Changing a minibinder against NADPH-dependent 1-acyldihydroxyacetone phosphate reductase

The target is NADPH-dependent 1-acyldihydroxyacetone phosphate reductase from Eumalacostraca.

Target sequence: MERWSGRVALVTGASSGIGAAVCENLVKNKLNVVGAARRIERMQDLAEKLKNEEGTFLPVKCDVTKDEDVFAVFDKIKETFGGVDVCVNNAGIVGTGPGLLDGTPEEWRQIFNVNVIAACLCSKLTVNSIRERNLDEGHIINISSLAGHFVYPTASIHFYTGSKFALRALSEGLRQELQEDSTGIKVSKDTDIRIDDFNIAPF

Starting binder: SDAKIDDKLIKIAIKLINDRIEKIEEENSDEDYKKAKDVEKTLQEIADKIKDPQLRELLKEFIFNFKVEVKYLRKHR

This is the structural model for those sequences.
Amino acid sequence: MERWSGRVALVTGASSGIGAAVCENLVKNKLNVVGAARRIERMQDLAEKLKNEEGTFLPVKCDVTKDEDVFAVFDKIKETFGGVDVCVNNAGIVGTGPGLLDGTPEEWRQIFNVNVIAACLCSKLTVNSIRERNLDEGHIINISSLAGHFVYPTASIHFYTGSKFALRALSEGLRQELQEDSTGIKVSKDTDIRIDDFNIAPF
Amino acid sequence: SDAKIDDKLIKIAIKLINDRIEKIEEENSDEDYKKAKDVEKTLQEIADKIKDPQLRELLKEFIFNFKVEVKYLRKHR
Repeated sequence: MERWSGRVALVTGASSGIGAAVCENLVKNKLNVVGAARRIERMQDLAEKLKNEEGTFLPVKCDVTKDEDVFAVFDKIKETFGGVDVCVNNAGIVGTGPGLLDGTPEEWRQIFNVNVIAACLCSKLTVNSIRERNLDEGHIINISSLAGHFVYPTASIHFYTGSKFALRALSEGLRQELQEDSTGIKVSKDTDIRIDDFNIAPF
Repeated sequence: SDAKIDDKLIKIAIKLINDRIEKIEEENSDEDYKKAKDVEKTLQEIADKIKDPQLRELLKEFIFNFKVEVKYLRKHR
């Protein structure tokens, strides 16, 4: 983390327990962190707690399923910090349904919009931010789940599981595209990364 | 079947988690955190009843995330 000191990170789902822990850890490691979440109040409390740290924390209200909200976050990052170097895609919902045969496209769209599409859009905009500054170093971190590696025999989580498999596949696709461009931008796509890479202790 | 029992158990567990977090977000009282400890115990009992070992590990992941969420909400109330 020391080599990232002074860099800028975006964390989605920053009002969640894991998202907030990631933000806190990054700020304590001297990063400038933008936290994006629908509910800003808990992030404002975190910002107050971290106000004396060497890193910074900027809460931004954002519904990641609304493209205009995501664009506004990146505009705010550019205005405030000049751009973003690290993106932690932590926003996610489990969403339980009656199974694939009885579920609805509306429920399915919501799960995919949060767990998959928002991560892709934030990743794309992060890469764009790095490249428009003539840089080629950064890190996309996709917070995943055991559900991205195994299809459980439980209908109520089949679509959630599908979304985590999709995220894992798209993370690898993005990694391959960035490697083909000979860039130093890395993608991490394993559930273990949310804990070990950020030294987040179990609670 | 074992799979149908496990599916019902995981659905109950996820509902318990979501409902408790929603209540804490609405009220954020000391009583809400006492109830969160009760929910944690119930979730562990559900995990012990899950037959599929890999599904049990997923539920343990959800329980861990719940504990992190409750700790965060209490710390920043």

All structures and binding outcomes here are computed, not measured.

Round 1 makes the binder change Glu61Ile, and predicted affinity falls. Glu61, in the third helix, hydrogen bonds to the target's Ser145 and the backbone of Leu146. The variant cannot be placed reliably, but isoleucine's side chain cannot make those bonds, which probably explains the loss. The starting design remains the baseline.

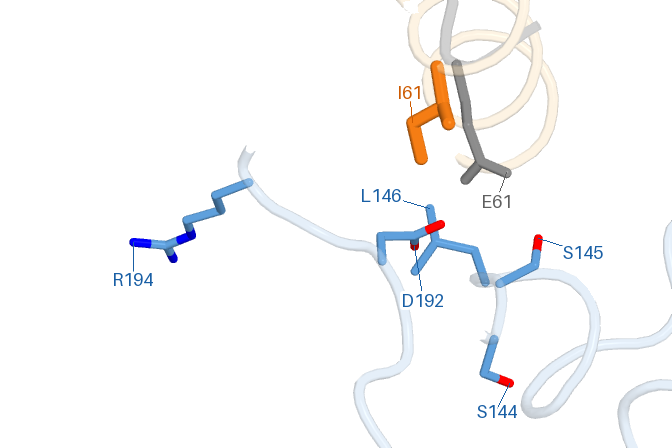
Glu61Ile near target Ser145, Leu146 and Arg194, with the old side chain gray, the new one orange and target residues blue. Here and below, any dashes link polar atoms that lie close in one sampled model; the text follows the consensus of the predictions, so the two can differ.

Round 2, Lys11Glu + Leu55Ala, scores below the baseline. Lys11 in the first helix lies against target Ser156, and Leu55 in the third against target Tyr152 and Thr154. The new pose is uncertain. Either the charge reversal or the lost hydrophobic bulk could be responsible, and both changes are dropped.

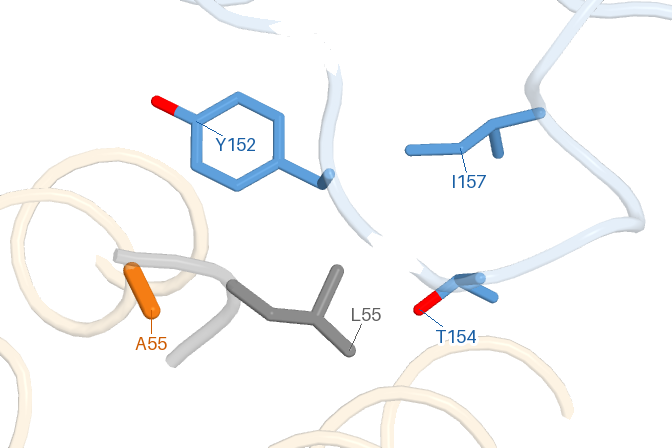
Leu55Ala beside target Tyr152, Thr154 and Ile157.

Round 3 brings Gln54Lys + Glu69Asp, and computed binding goes up. Lys54 touches target Phe150 and Tyr152, as glutamine did. Glu69 touched target Ser16 and hydrogen bonded to the Gly17 backbone, whereas Asp69 bonds to the backbones of both Gly17 and Ile18. The shorter acid may fit this backbone better, though this round cannot separate the changes. Both enter the baseline.

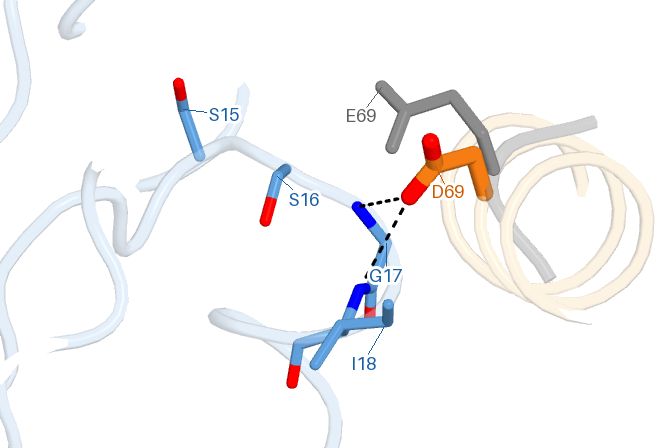
Glu69Asp beside target Ser16, Gly17 and Ile18.

Round 4, Asn28Phe + Lys75Pro, gives a large predicted loss. Asn28, in a binder loop, only grazes target Arg42, while Lys75 forms a salt bridge with target Glu24. No dependable pose emerges. Proline would remove that bridge and could distort the end of the third helix, but the bulky phenylalanine may share the blame.

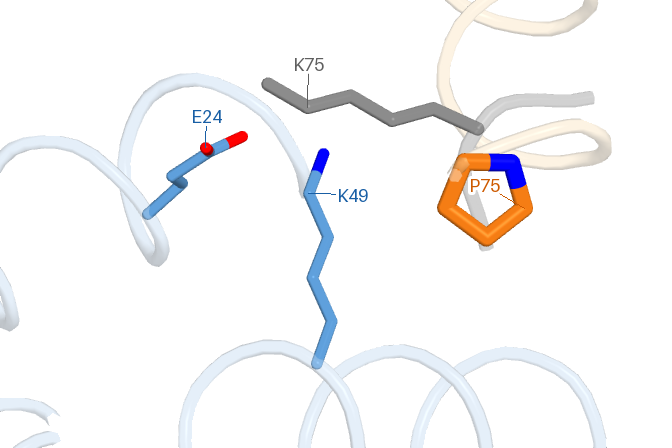
Lys75Pro with target Glu24 and Lys49.

Round 5 tries Tyr72Leu, which is expected to be a much weaker binder. In this baseline the tyrosine, late in the third helix, rests against target Gly17 and Ala21. The variant's placement is unclear, but leucine plausibly covers these small residues less well than a flat ring does. Tyr72 stays.

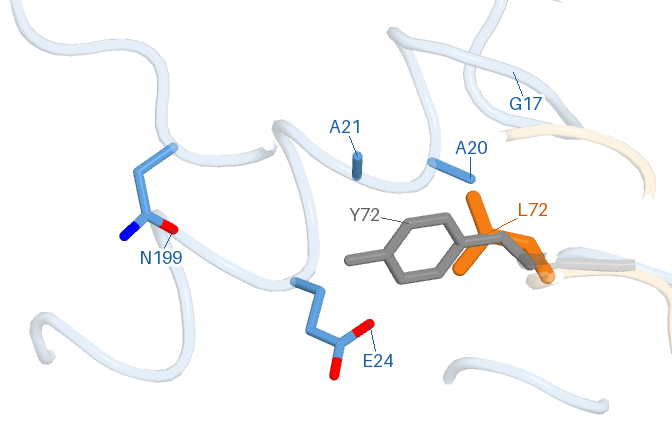
Tyr72Leu near target Gly17, Ala20 and Ala21.

With Glu25Asp in round 6, predicted affinity falls sharply. Glu25, on the binder's first helix, forms a salt bridge with target Arg39. Aspartate keeps the charge but is one methylene shorter, so it may not reach, although the model is too uncertain to confirm this.

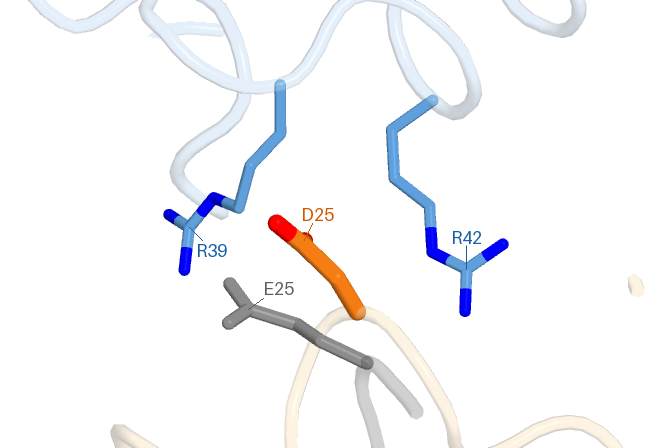
Glu25Asp laid onto the earlier design's pose, with target Arg39 and Arg42.

Round 7, Glu25Leu, scores far below the baseline. Leucine offers no charge to pair with target Arg39, and again the binder has no trustworthy placement. Leaving that arginine without a partner is a likely cause, and Glu25 is retained.

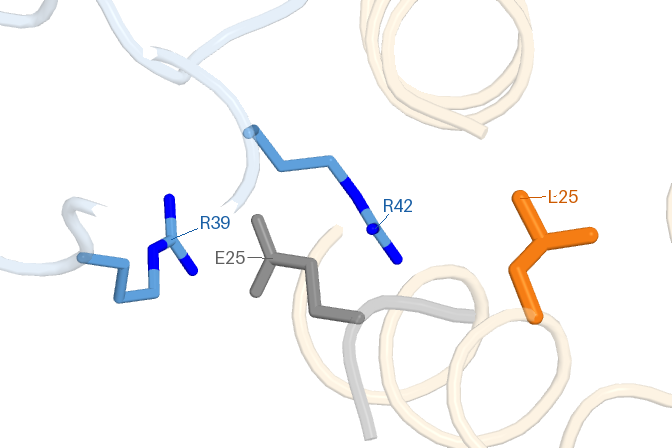
Glu25Leu laid onto the earlier design's pose, with target Arg39 and Arg42.

Round 8 combines Glu25Arg + Lys71Gln, and computed binding is about unchanged. Arg25 merely leans against target Arg39, but the binder's Glu22 takes over the salt bridge. Position 71 has no lasting target contact before or after, and the binder's Lys75 loses its bridge to target Glu24. The stand-in may explain why this charge reversal is tolerated, suggesting that Arg39 needs an acid within reach. The baseline stands.

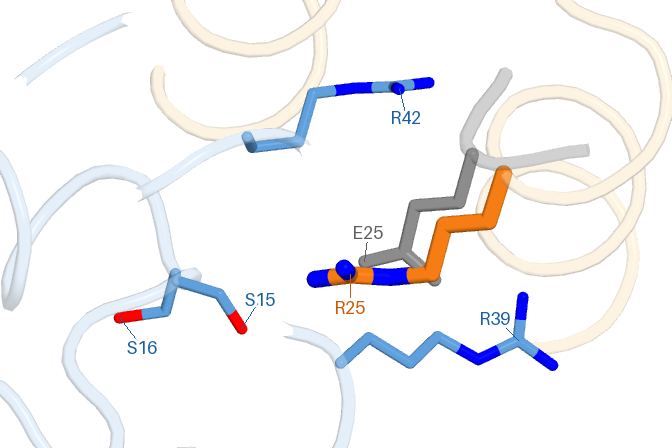
Glu25Arg near target Arg39 and Arg42.

In round 9, Ile14Leu + Phe62Asn, computed binding goes down steeply. Ile14 in the first helix contacts target Val94 and Thr96, and Phe62 in the third contacts target Val94 and Tyr160. Replacing the ring with a small polar group looks the harsher change for this largely hydrophobic patch, but neither is isolated and the new pose is unreliable. Neither is kept.

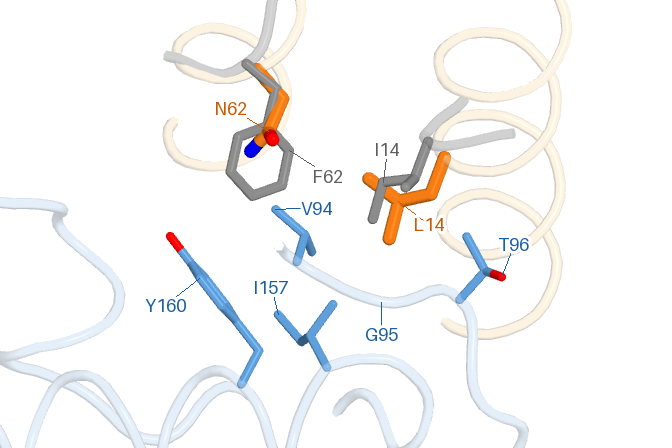
Ile14Leu + Phe62Asn around target Val94, Thr96 and Tyr160.

Round 10, Val68Ala, yields a predicted gain. Valine touched target Ile18, while alanine touches both Gly17 and Ile18. Elsewhere, the binder's Lys11 gains a salt bridge with target Asp102, and its Asn18 a hydrogen bond to the target's Gly95 backbone. The smaller side chain may let the third helix settle more comfortably, and alanine also favors helices. Ala68 joins the baseline.

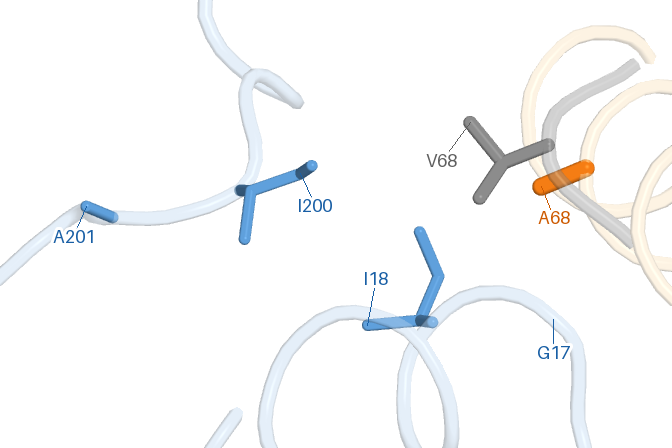
Val68Ala beside target Gly17 and Ile18.

Round 11 applies Tyr72Leu to this baseline, and predicted affinity falls. Leucine keeps tyrosine's contacts with target Ser15, Gly17, Ala20 and Arg42, but loses the hydrogen bond to the Arg42 backbone. The bridge from binder Lys11 to target Asp102 also disappears. Both the ring and its hydroxyl seem useful, so tyrosine remains.

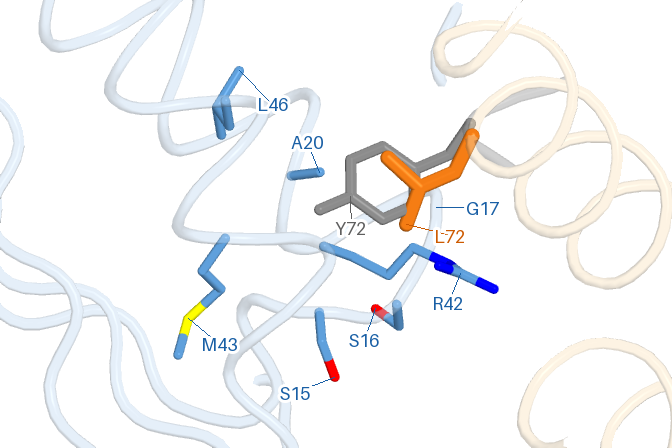
Tyr72Leu among target Ser15, Gly17, Ala20 and Arg42.

Round 12, Asp69Glu, is expected to be a weaker binder. Both acids hydrogen bond to the target's Gly17 backbone, and glutamate adds contact with Ser16, so the contacts alone do not explain the loss. The longer chain may cost more to hold still. This reversal supports a role for Asp69 in round 3, and aspartate stays.

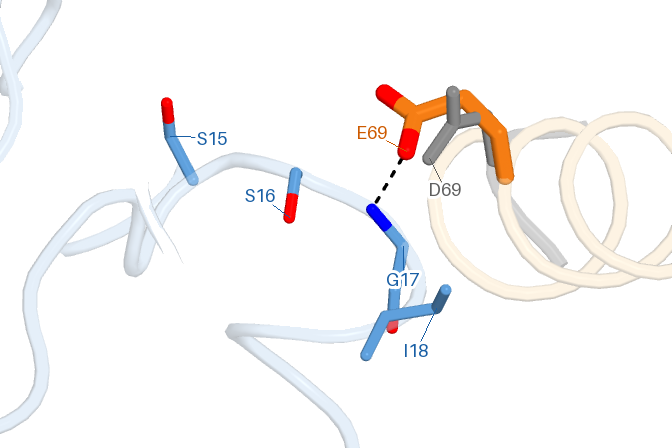
Asp69Glu beside target Ser16, Gly17 and Ile18.

Round 13, Asp2Glu, scores above the baseline. Neither residue, at the start of the first helix, keeps contact with the target, so any effect is presumably indirect. Elsewhere, binder Asn28 gains a hydrogen bond to target Arg42 and binder Glu61 a salt bridge with target Arg194, while some contact with target Ile18 is lost. Glu2 is carried forward.

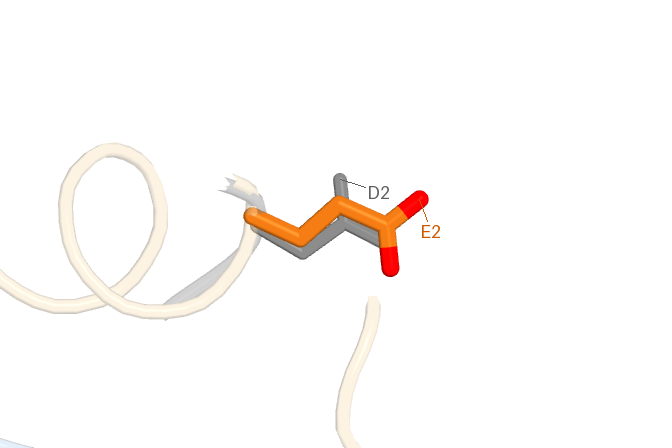
Asp2Glu, with no target residue close enough to be drawn.

Round 14 pairs Asp7Leu + Asn28Asp, for a large predicted loss. Asp7, in the first helix, hydrogen bonds to the target's Ala155 and Ser156 backbones and the Ser156 side chain, which leucine cannot do. Asn28 bonds to target Arg42, where an acid seems reasonable. With no clear pose, suspicion falls on position 7, though the pair cannot prove it.

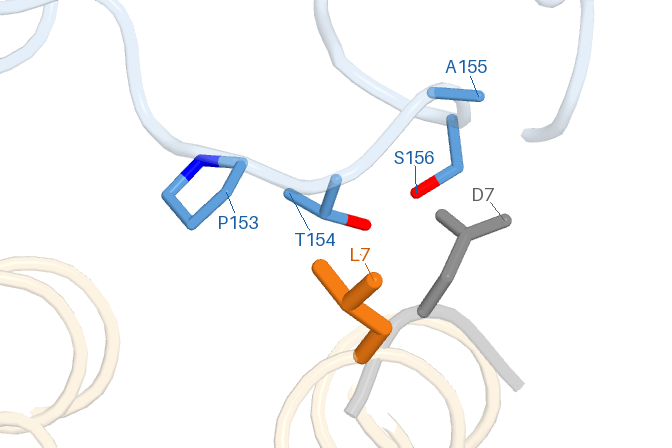
Asp7Leu against the target loop from Pro153 to Ser156.

For Asp7Met in round 15, computed binding goes down sharply. The variant's position is uncertain, but methionine is also a poor substitute for aspartate's hydrogen bonds to that target loop. Replacing Asp7 alone is thus enough for a large loss, and it stays.

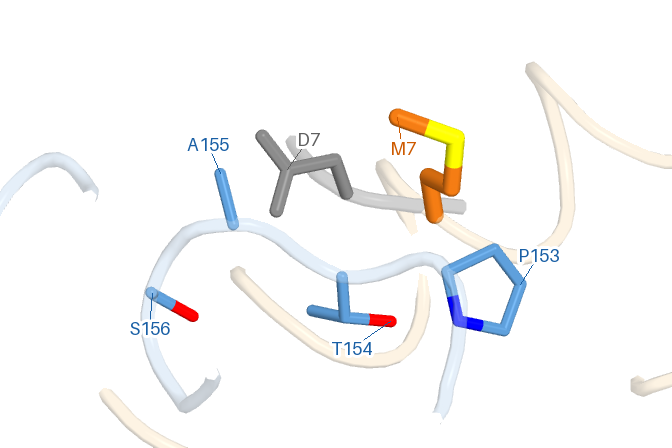
Asp7Met beside target Thr154, Ala155 and Ser156.

Round 16, Glu25Asp + Tyr72Leu, scores far below the baseline. Glu25 was paired with target Arg39, and Tyr72 lay among target Ser15, Ser16, Gly17, Ala20 and Arg42, bonding to the Met43 backbone. The variant finds no convincing pose, consistent with each change's earlier loss on its own.

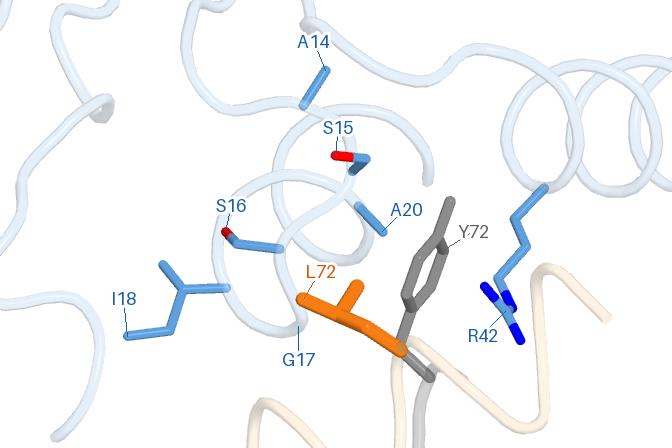
Tyr72Leu laid onto the earlier design's pose, near target Gly17, Ala20 and Arg42.

The best design is the round 13 baseline, carrying Asp2Glu + Gln54Lys + Val68Ala + Glu69Asp. It scores far above the start, and its interface is modelled with confidence.

Final binder: SEAKIDDKLIKIAIKLINDRIEKIEEENSDEDYKKAKDVEKTLQEIADKIKDPKLRELLKEFIFNFKADVKYLRKHR

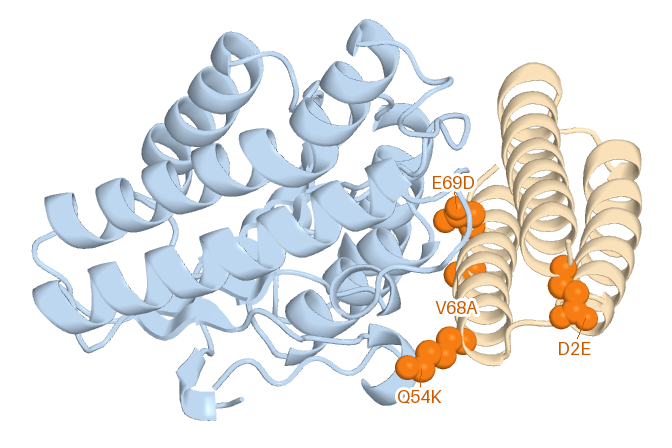
The final complex, with the target pale blue, the binder pale orange and side chains that differ from the start as orange spheres.

The predictions favor a binder with well-placed acids: Asp7 for the target's Ala155 and Ser156, Glu25 for its Arg39, Glu61 for its Ser145, Leu146 and Arg194, and Asp69 for its Gly17 backbone. Near target Gly17 they also favor a small residue at binder position 68 and tyrosine at 72. Hydrophobic Ile14, Leu55 and Phe62 appear worth keeping against target Val94, Tyr152 and Tyr160, though they were changed only in pairs. Glutamate is preferred at position 2 for no evident contact reason. The changes to avoid are hydrophobic replacements for Asp7, Glu25 or Glu61, leucine at 72, shortening the acid at 25 and lengthening the one at 69.